Nanobody replacements at the interface with a DSBA-like thioredoxin domain-containing protein

The target, from Chloroflexota and possibly one domain of a longer protein: MGTQNMKQVKIDIFADYACPFVFNAYMWLSKIKNHYGDNLNIKWKSFLLDTKDVNFDWKNPETLSSNRSLMSLIAAKAAKRQGEDLFQRYHDKLLISRNSQIKRIRLNDKPTLIRLANECDLDLNQFEVDLNSEQIIDEVSSDHNEAVNKFGIFGTPTFVFENGNSIYLKTFIPTEQNATKSFEHFLSISKDCSFIGEMKRPQPPWPSGYDV

The starting binder, a 125-residue nanobody (VHH): QVQLVESGGGLVQAGGSLRLSCAASGRISSIIIMGWFRQAPGKEREFVAAILIQVGITYYADSVKGRFTISRDNAKNTVYLQMNSLKPEDTAVYYCAASPSLGETFRKPEDYDYWGQGTQVTVSS

Structure prediction before any mutation:
């Protein structure tokens, strides 16, 4: 409790744009932003769900074209080279376009990723240069390797808190009325109760609120 | 590059209903969120409602929840605000807003890039 009720909440979230539960967590966070204001600080980090083996070659041109989401993680890093505001715009655009009720995008379609960059007013010449940059690919693989080697991460989204504790979260989107209270409970348990290793709702089909 | 045109404002008795429309044109493919703000005389522009265009998720200010409904017609690039059970305190100029980004909270005017000119809603006793 104490006097720091509005203290900073810093979370790194390891994510793959292919993951519907990343989108759900993103939507949960969107419903609580007003409550926290500047006190909620999220750093999005790359994690690639579709790695095939221990010798995954991040820079193989075939991998770049055939992996369903790797190019989108590279694209998000490329957007970040143009500043945090443009990164956030592109990040939002990726998640929303991937989960569109109208027409979902393919995350490995380079023309589509460039079109989204244009719609976000990124510098397209620099964006295309960065899409082909081995340094940008290294940034993606570095996030992924940190996730695996330091935190044992196996799936997305995974929240990593400032005290080093982490939790893999499979969630649906709460109602706006419940979003803040349930997030406070999630934060309290996940950040501070490390003796809880796993909790899982056993009954499929799982509720959706969620199916939206 | 995006033009927003509101319509549907007017005078209505307390307890009545109005539907506002906001038609978007221009570079609308860049927009991910559209919403409504309102400004009563002498007050700051305040958030009313918003909708994420592609995924249909909606947000409401507490003061209008249960009375107002935001919706979208994708074919017309138009967002609607259905206002029911209107009260005198709902009297304001209502502004349509749009953004390519959620910004910090998407509930503040500075989070929105594009604005309409506004339409007056007056609720009489």
């Amino acid at each position: 409790m104490g006097t720091q009720n509005m203290k900073q909440v810093k979370i790194d979230i390891f994510a793959d744009y292919a993951c519907p539960f990343v989108f759900n967590a993103y939507m949960w966070l969107s419903k609580i932003k007003n409550h926290y204001g500047d006190n909620l600080n999220i750093k999005w980090k790359s994690f690639l769900l579709d790695t095939k083996d221990v010798n995954f070659d991040w820079k193989n041109p075939e991998t770049l074209s055939s992996n369903r989401s790797l190019m989108s993680l590279i694209a998000a890093k490329a957007a970040k080279r143009q500043g945090e505001d443009l990164f956030q715009r592109y990040h939002d655009k990726l998640l929303i376009s991937r989960n569109s009720q109208i027409k979902r995008i393919r995350l490995n379609d380079k023309p589509t990723l460039i079109r989204l960059a244009n719609e976000c007013d990124l510098d397209l010449n620099q964006f295309e240069v960065d899409l082909n940059s081995e340094q940008i690919i290294d940034e993606v693989s570095s996030d992924h390797n940190e996730a695996v080697n330091k935190f044992g991460i196996f799936g997305t989204p995974t929240f990593v808190f400032e005290n080093g504790n982490s939790i893999y979260l499979k969630t649906f989107i709460p109602t706006e009325q419940n979003a803040t209270k349930s997030f406070e409970h999630f934060l309290s348990i996940s950040k501070d109760c490390s003796f809880i290793g796993e909790m899982k709702r056993p009954q499929p089909p799982w509720p959706s609120g969620y199916d939206v | 590059q995006v033009q927003l045109v509101e319509s549907g404002g007017g005078l209505v008795q307390a307890g009545g209903s109005l539907r506002l429309s906001c038609a978007a044109s221009g570079r609308i493919s860049s927009i991910i969120i559209m919403g409504w703000f309102r400004q009563a005389p002498g007050k700051e522009r305040e958030f009313v409602a918003a909708i994420l265009i592609q995924v249909g998720i909606t947000y409401y200010a507490d003061s209008v929840k249960g009375r107002f409904t935001i919706s979208r017609d994708n074919a017309k690039n138009t967002v609607y605000l259905q206002m029911n059970s209107l009260k005198p305190e709902d009297t304001a100029v209502y502004y349509c807003a749009a953004s390519p980004s959620l910004g910090e909270t998407f509930r503040k005017p500075e989070d929105y890039d594009y604005w309409g000119q506004g339409t007056q809603v007056t609720v009489s006793s």

The site is largely helical. The binder's CDR1 meets target K93, I96, N118, E119 and D121. CDR2 lies against target F23, M27, S30, K31 and I96 and reaches the loop carrying S100 and Q101. CDR3 runs past target R89, D92, K33, N34, D38 and E176.

Residues are numbered sequentially along each chain, not by an antibody scheme, and every replacement is in the binder. All structures and outcomes are computed, and none is measured in a laboratory. Each trial is built from and compared with the baseline, the best design up to that point.

1. F106V. Next to the baseline, this variant is predicted to bind better. Position 106, in CDR3, only grazes target S30 with either side chain. The new contacts arise elsewhere: the backbone of binder T58 hydrogen-bonds to target K31, binder Y59 packs against target S30, and binder L102 against target Y26. Removing the bulky ring may let the neighbouring loops settle closer to the target. F106V enters the baseline.

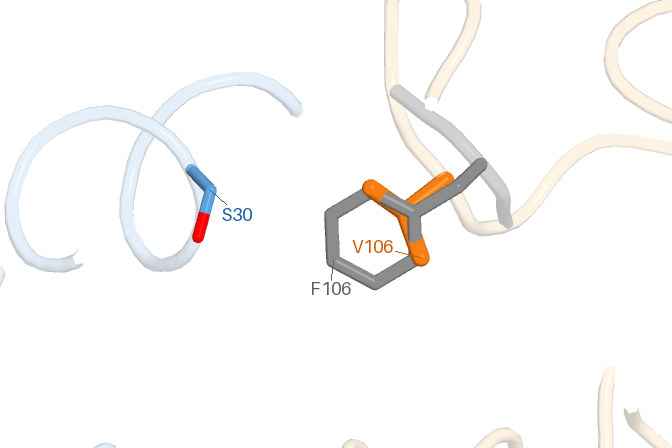
F106V beside target S30, with the old side chain in gray, the new one in orange and the target in blue. Each close-up shows one of several predicted models, with close polar atoms joined by dashes; some don't hold up in repeat predictions, and the text doesn't count them.

2. S29D+S101A. This variant looks, in the model, like a far worse binder than the baseline. In the baseline, CDR1 residue S29 rests against target E119 and makes a backbone hydrogen bond to target K93, while CDR3 residue S101 lies against target R89. The variant cannot be placed reliably on the target. An aspartate beside E119 could be repelled, but the loss cannot be assigned to either replacement alone. Neither is kept.

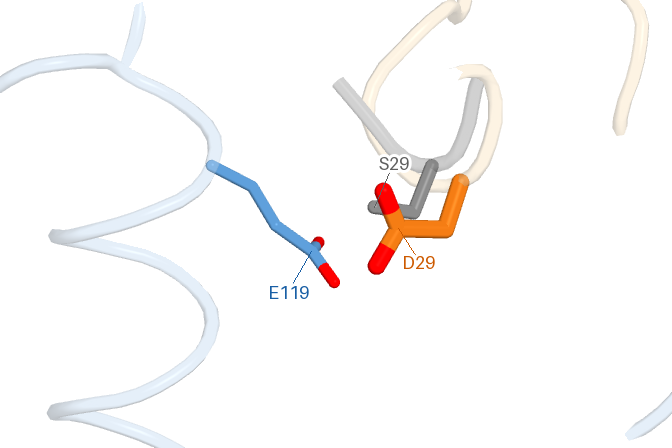
S29D near target E119, with the variant laid onto the baseline pose.

3. I31D. This variant is expected to be much the weaker binder. The CDR1 isoleucine makes only slight contact with target K93, yet with aspartate no dependable binding arrangement emerges. That slight contact does not explain so large an effect. The isoleucine may support the loop's shape, or a carboxylate may be poorly accommodated near target D92 and I96. I31 stays.

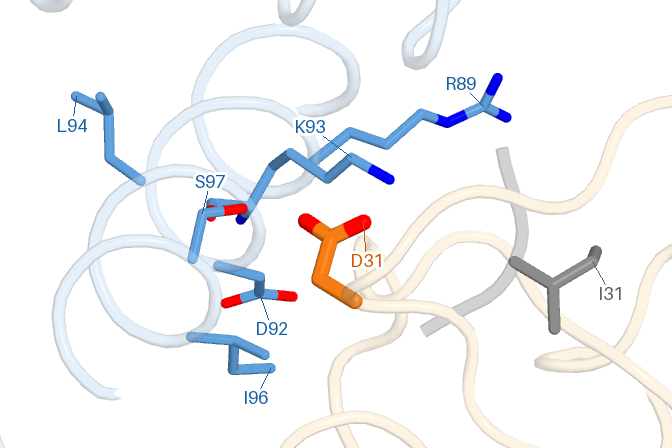
I31D among target residues including D92, K93 and I96, with the variant laid onto the baseline pose.

4. R107V. The computed verdict on this replacement is strongly detrimental. The CDR3 arginine lies along target N34 and forms a salt bridge with target E176. Valine has neither the reach nor the charge to do the same, and the model finds no convincing complex. The long, positive side chain appears to be an anchor, and R107 is retained.

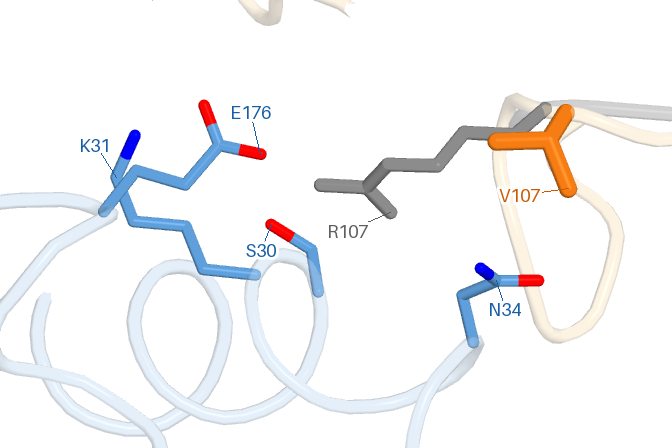
R107V near target N34 and E176, with the variant laid onto the baseline pose.

5. T58R+T105V. This pair is predicted to disfavor complex formation strongly. In CDR2, the backbone hydrogen bond from T58 to target K31 disappears, and R58 merely brushes target K31 and E176. In CDR3, valine lies against target N34 as threonine does, but lacks the hydroxyl. Binder P100 also loses its contact with target R89. The effects of the two replacements cannot be separated, and both are dropped.

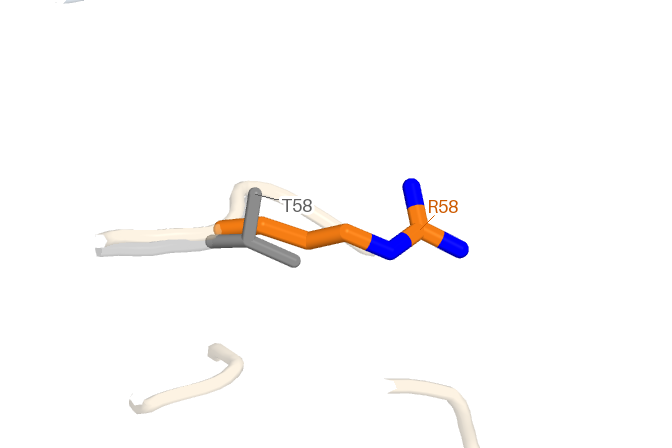
T58R, with no target residue close enough to be drawn.

6. T105P. Next to the baseline, this variant is predicted to bind far worse. Threonine packs against target N34, whereas proline hardly reaches it. Binder E104 gains contact with target K33, but the T58 backbone bond to target K31 and the P100 contact with target R89 are lost. Proline restricts the backbone and removes an amide hydrogen, so it may reshape CDR3 and disturb contacts well beyond its own. T105 stays.

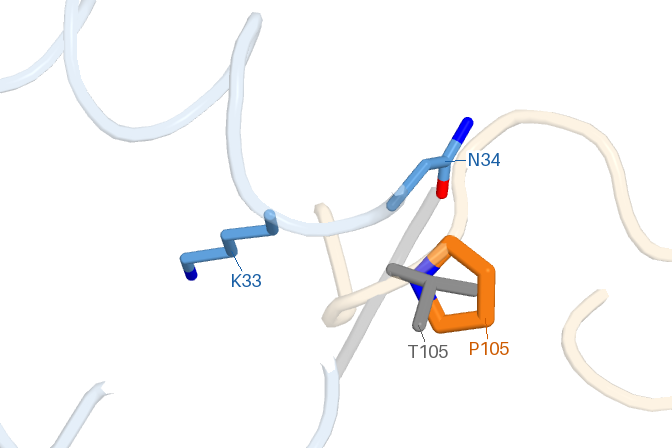
T105P beside target K33 and N34.

7. S30D+L52K. In the model, this variant looks like a much poorer binder than the baseline. Binder S30, in CDR1, normally rests against target E119, and L52, in CDR2, against target M27 and I96. The variant has no reliably modelled position on the target. Either change could be responsible, since one sets an acid beside an acid and the other puts a charge on a hydrophobic surface. Neither is carried forward.

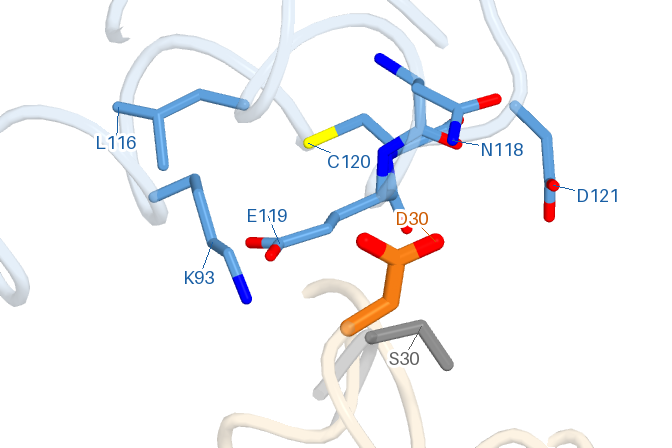
S30D near target K93, E119 and D121, with the variant laid onto the baseline pose.

8. Q54M. Toward the target, this variant is expected to be about as strong a binder as the baseline. The CDR2 glutamine packs against target I96 and S100 and hydrogen-bonds to S100. Methionine gives up that bond, keeps both packing contacts and adds one with target S97. The backbone-to-backbone hydrogen bond with target Q101 persists. The bond to S100 thus seems dispensable when a side chain of similar length fills the space. The baseline keeps Q54.

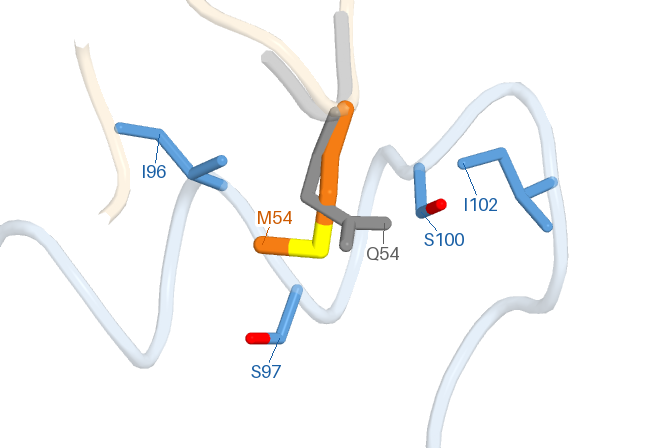
Q54M among target I96, S97, S100 and I102.

9. Q54N. The computed verdict here is detrimental. Asparagine, one methylene shorter than glutamine, keeps the contact with target S100 and the backbone bond to target Q101, but loses the hydrogen bond to S100 and the packing against target I96. A new hydrogen bond from binder R107 to the backbone of target K31 does not make up for this. Because methionine also lacks the S100 bond and is tolerated, reaching I96 probably matters more than having an amide. Q54 again stays.

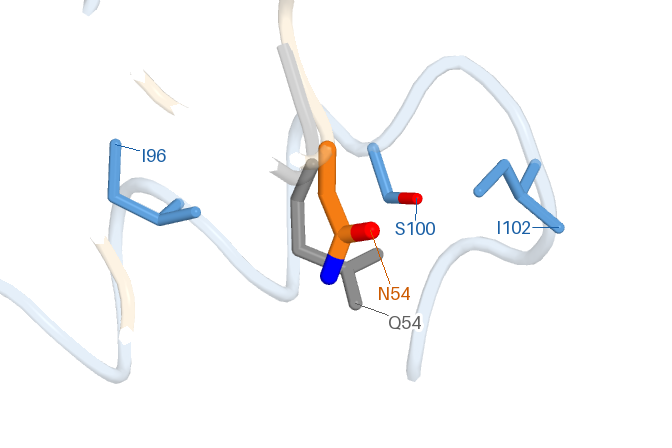
Q54N near target I96, S100 and I102.

10. S29T+I31L. These replacements are predicted to disfavor complex formation. T29 has only marginal contact with target K93 and E119, losing the serine's backbone hydrogen bond and packing, and the backbone of binder S30 bonds to K93 instead. L31, like isoleucine, just skims K93. The transfer of the bond suggests that even conservative changes in branching can shift CDR1, although which change does so is unresolved. Both are discarded.

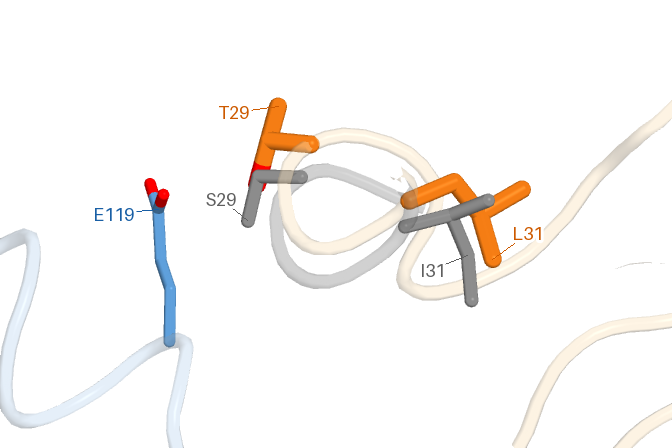
S29T+I31L, shown with target E119.

11. G56A. Next to the baseline, this variant is predicted to bind about equally well. Alanine at this CDR2 position is, like glycine, scarcely in contact with target Q101. Elsewhere, binder K65 comes to rest against target E176 and binder R107 hydrogen-bonds to the backbone of target K31, with no evident net benefit. A methyl group seems to fit without adding useful contact. The baseline is unchanged.

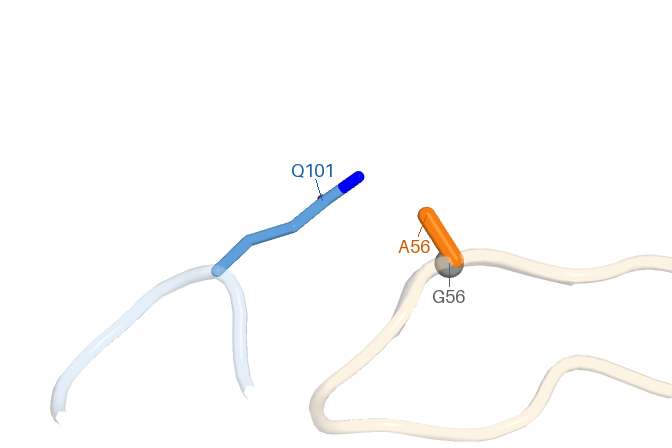
G56A beside target Q101.

12. G56T+R107E. This variant looks computationally like a far worse binder than the baseline. G56 has little contact with target Q101 to lose, whereas R107 supplies packing against target N34 and the salt bridge to target E176. No trustworthy complex is obtained. Glutamate would face a like charge at E176, which agrees with the effect of R107V, but a contribution from G56T cannot be excluded. Neither is kept.

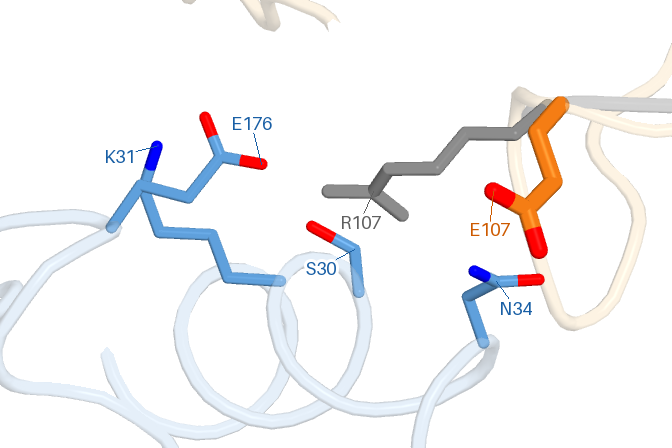
R107E near target N34 and E176, with the variant laid onto the baseline pose.

13. T105N. This variant is expected to be the weaker binder. Asparagine preserves the packing against target N34 and adds a hydrogen bond to it, so the contacts do not account for the decline. Together with the proline result, this suggests that threonine suits the local shape of CDR3. An extra hydrogen bond does not by itself make a better design, and T105 is retained.

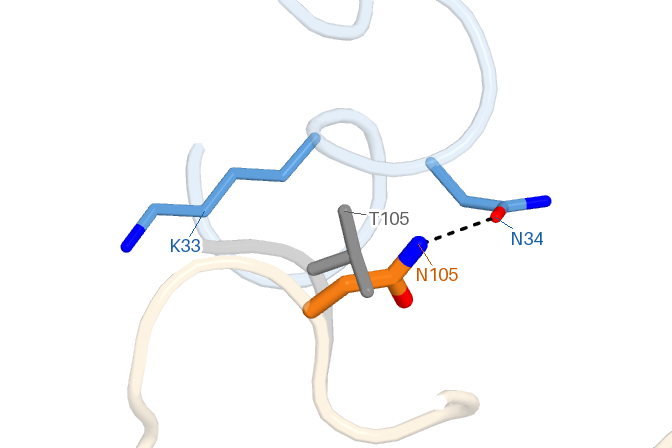
T105N beside target K33 and N34.

14. G56P. The computed verdict on this replacement is beneficial. Where glycine only brushes target Q101, proline packs against both Q101 and target Y210. Binder L52 and V55 lose contact with target I96, and V55 also loses its backbone hydrogen bond to Q101. The ring apparently reaches a surface that alanine cannot, and may also stiffen CDR2, outweighing those losses. G56P joins the baseline.

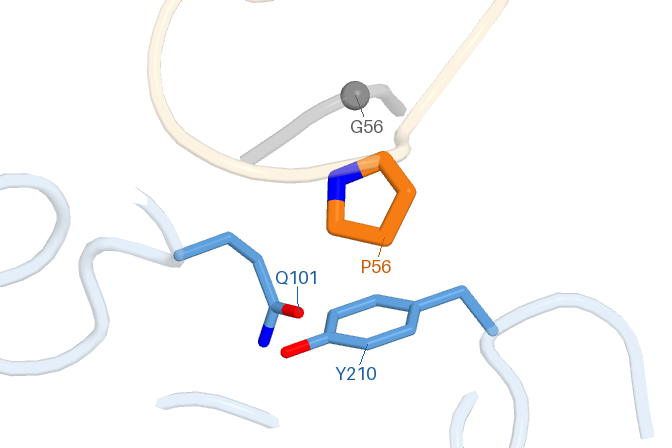
G56P with target Q101 and Y210.

15. P100R+E104K. This CDR3 pair is predicted to favor complex formation. R100 keeps the proline's packing against target R89 and adds a salt bridge to target D121, though it brings a positive charge close to R89. K104 turns a like-charge approach to target D38 into a salt bridge. Binder D113 loses its salt bridge with R89. Better overall charge matching plausibly explains the gain, but neither replacement is tested alone. Both are kept.

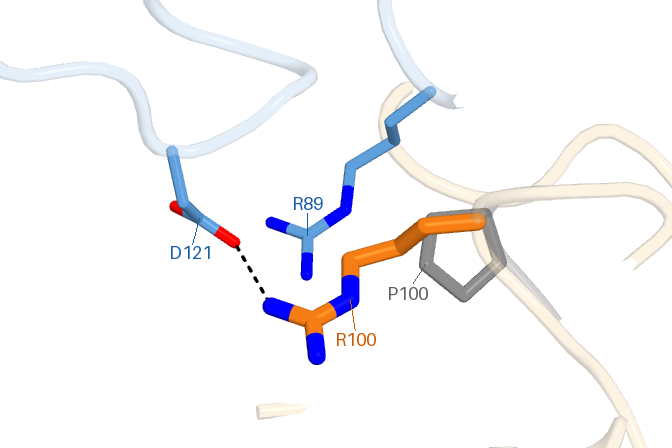
P100R with target R89 and D121.

The best design is F106V+G56P+P100R+E104K. It has a confidently modelled interface and is predicted to bind far better than the starting nanobody.

Its sequence: QVQLVESGGGLVQAGGSLRLSCAASGRISSIIIMGWFRQAPGKEREFVAAILIQVPITYYADSVKGRFTISRDNAKNTVYLQMNSLKPEDTAVYYCAASRSLGKTVRKPEDYDYWGQGTQVTVSS

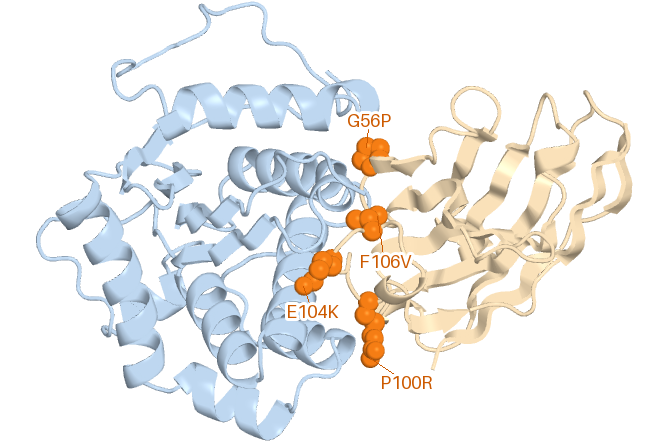
The whole final complex, with the target in pale blue, the binder in pale orange and the side chains that differ from the start as orange spheres.

For this target, the predictions favor positive side chains facing its acidic residues. Binder R107 at target E176 has the most direct support, and R100 at D121 and K104 at D38 are supported as a pair. They also favor close packing by CDR2, with a side chain at 54 long enough to reach target I96 (glutamine or methionine) and proline at 56 against target Q101 and Y210. Binder L52, V55 and I57 cover the hydrophobic surface around target F23 and M27, although none is varied alone. In CDR3, valine is preferred to phenylalanine at 106, and threonine at 105, beside target N34. CDR1 fares best with its original S29, S30 and I31.

The predictions argue against removing the arginine at 107, shortening 54, and placing proline or asparagine at 105. Acidic residues in CDR1 are also best avoided, most clearly at 31, as is lysine at 52, although the evidence at 29, 30 and 52 comes only from paired replacements.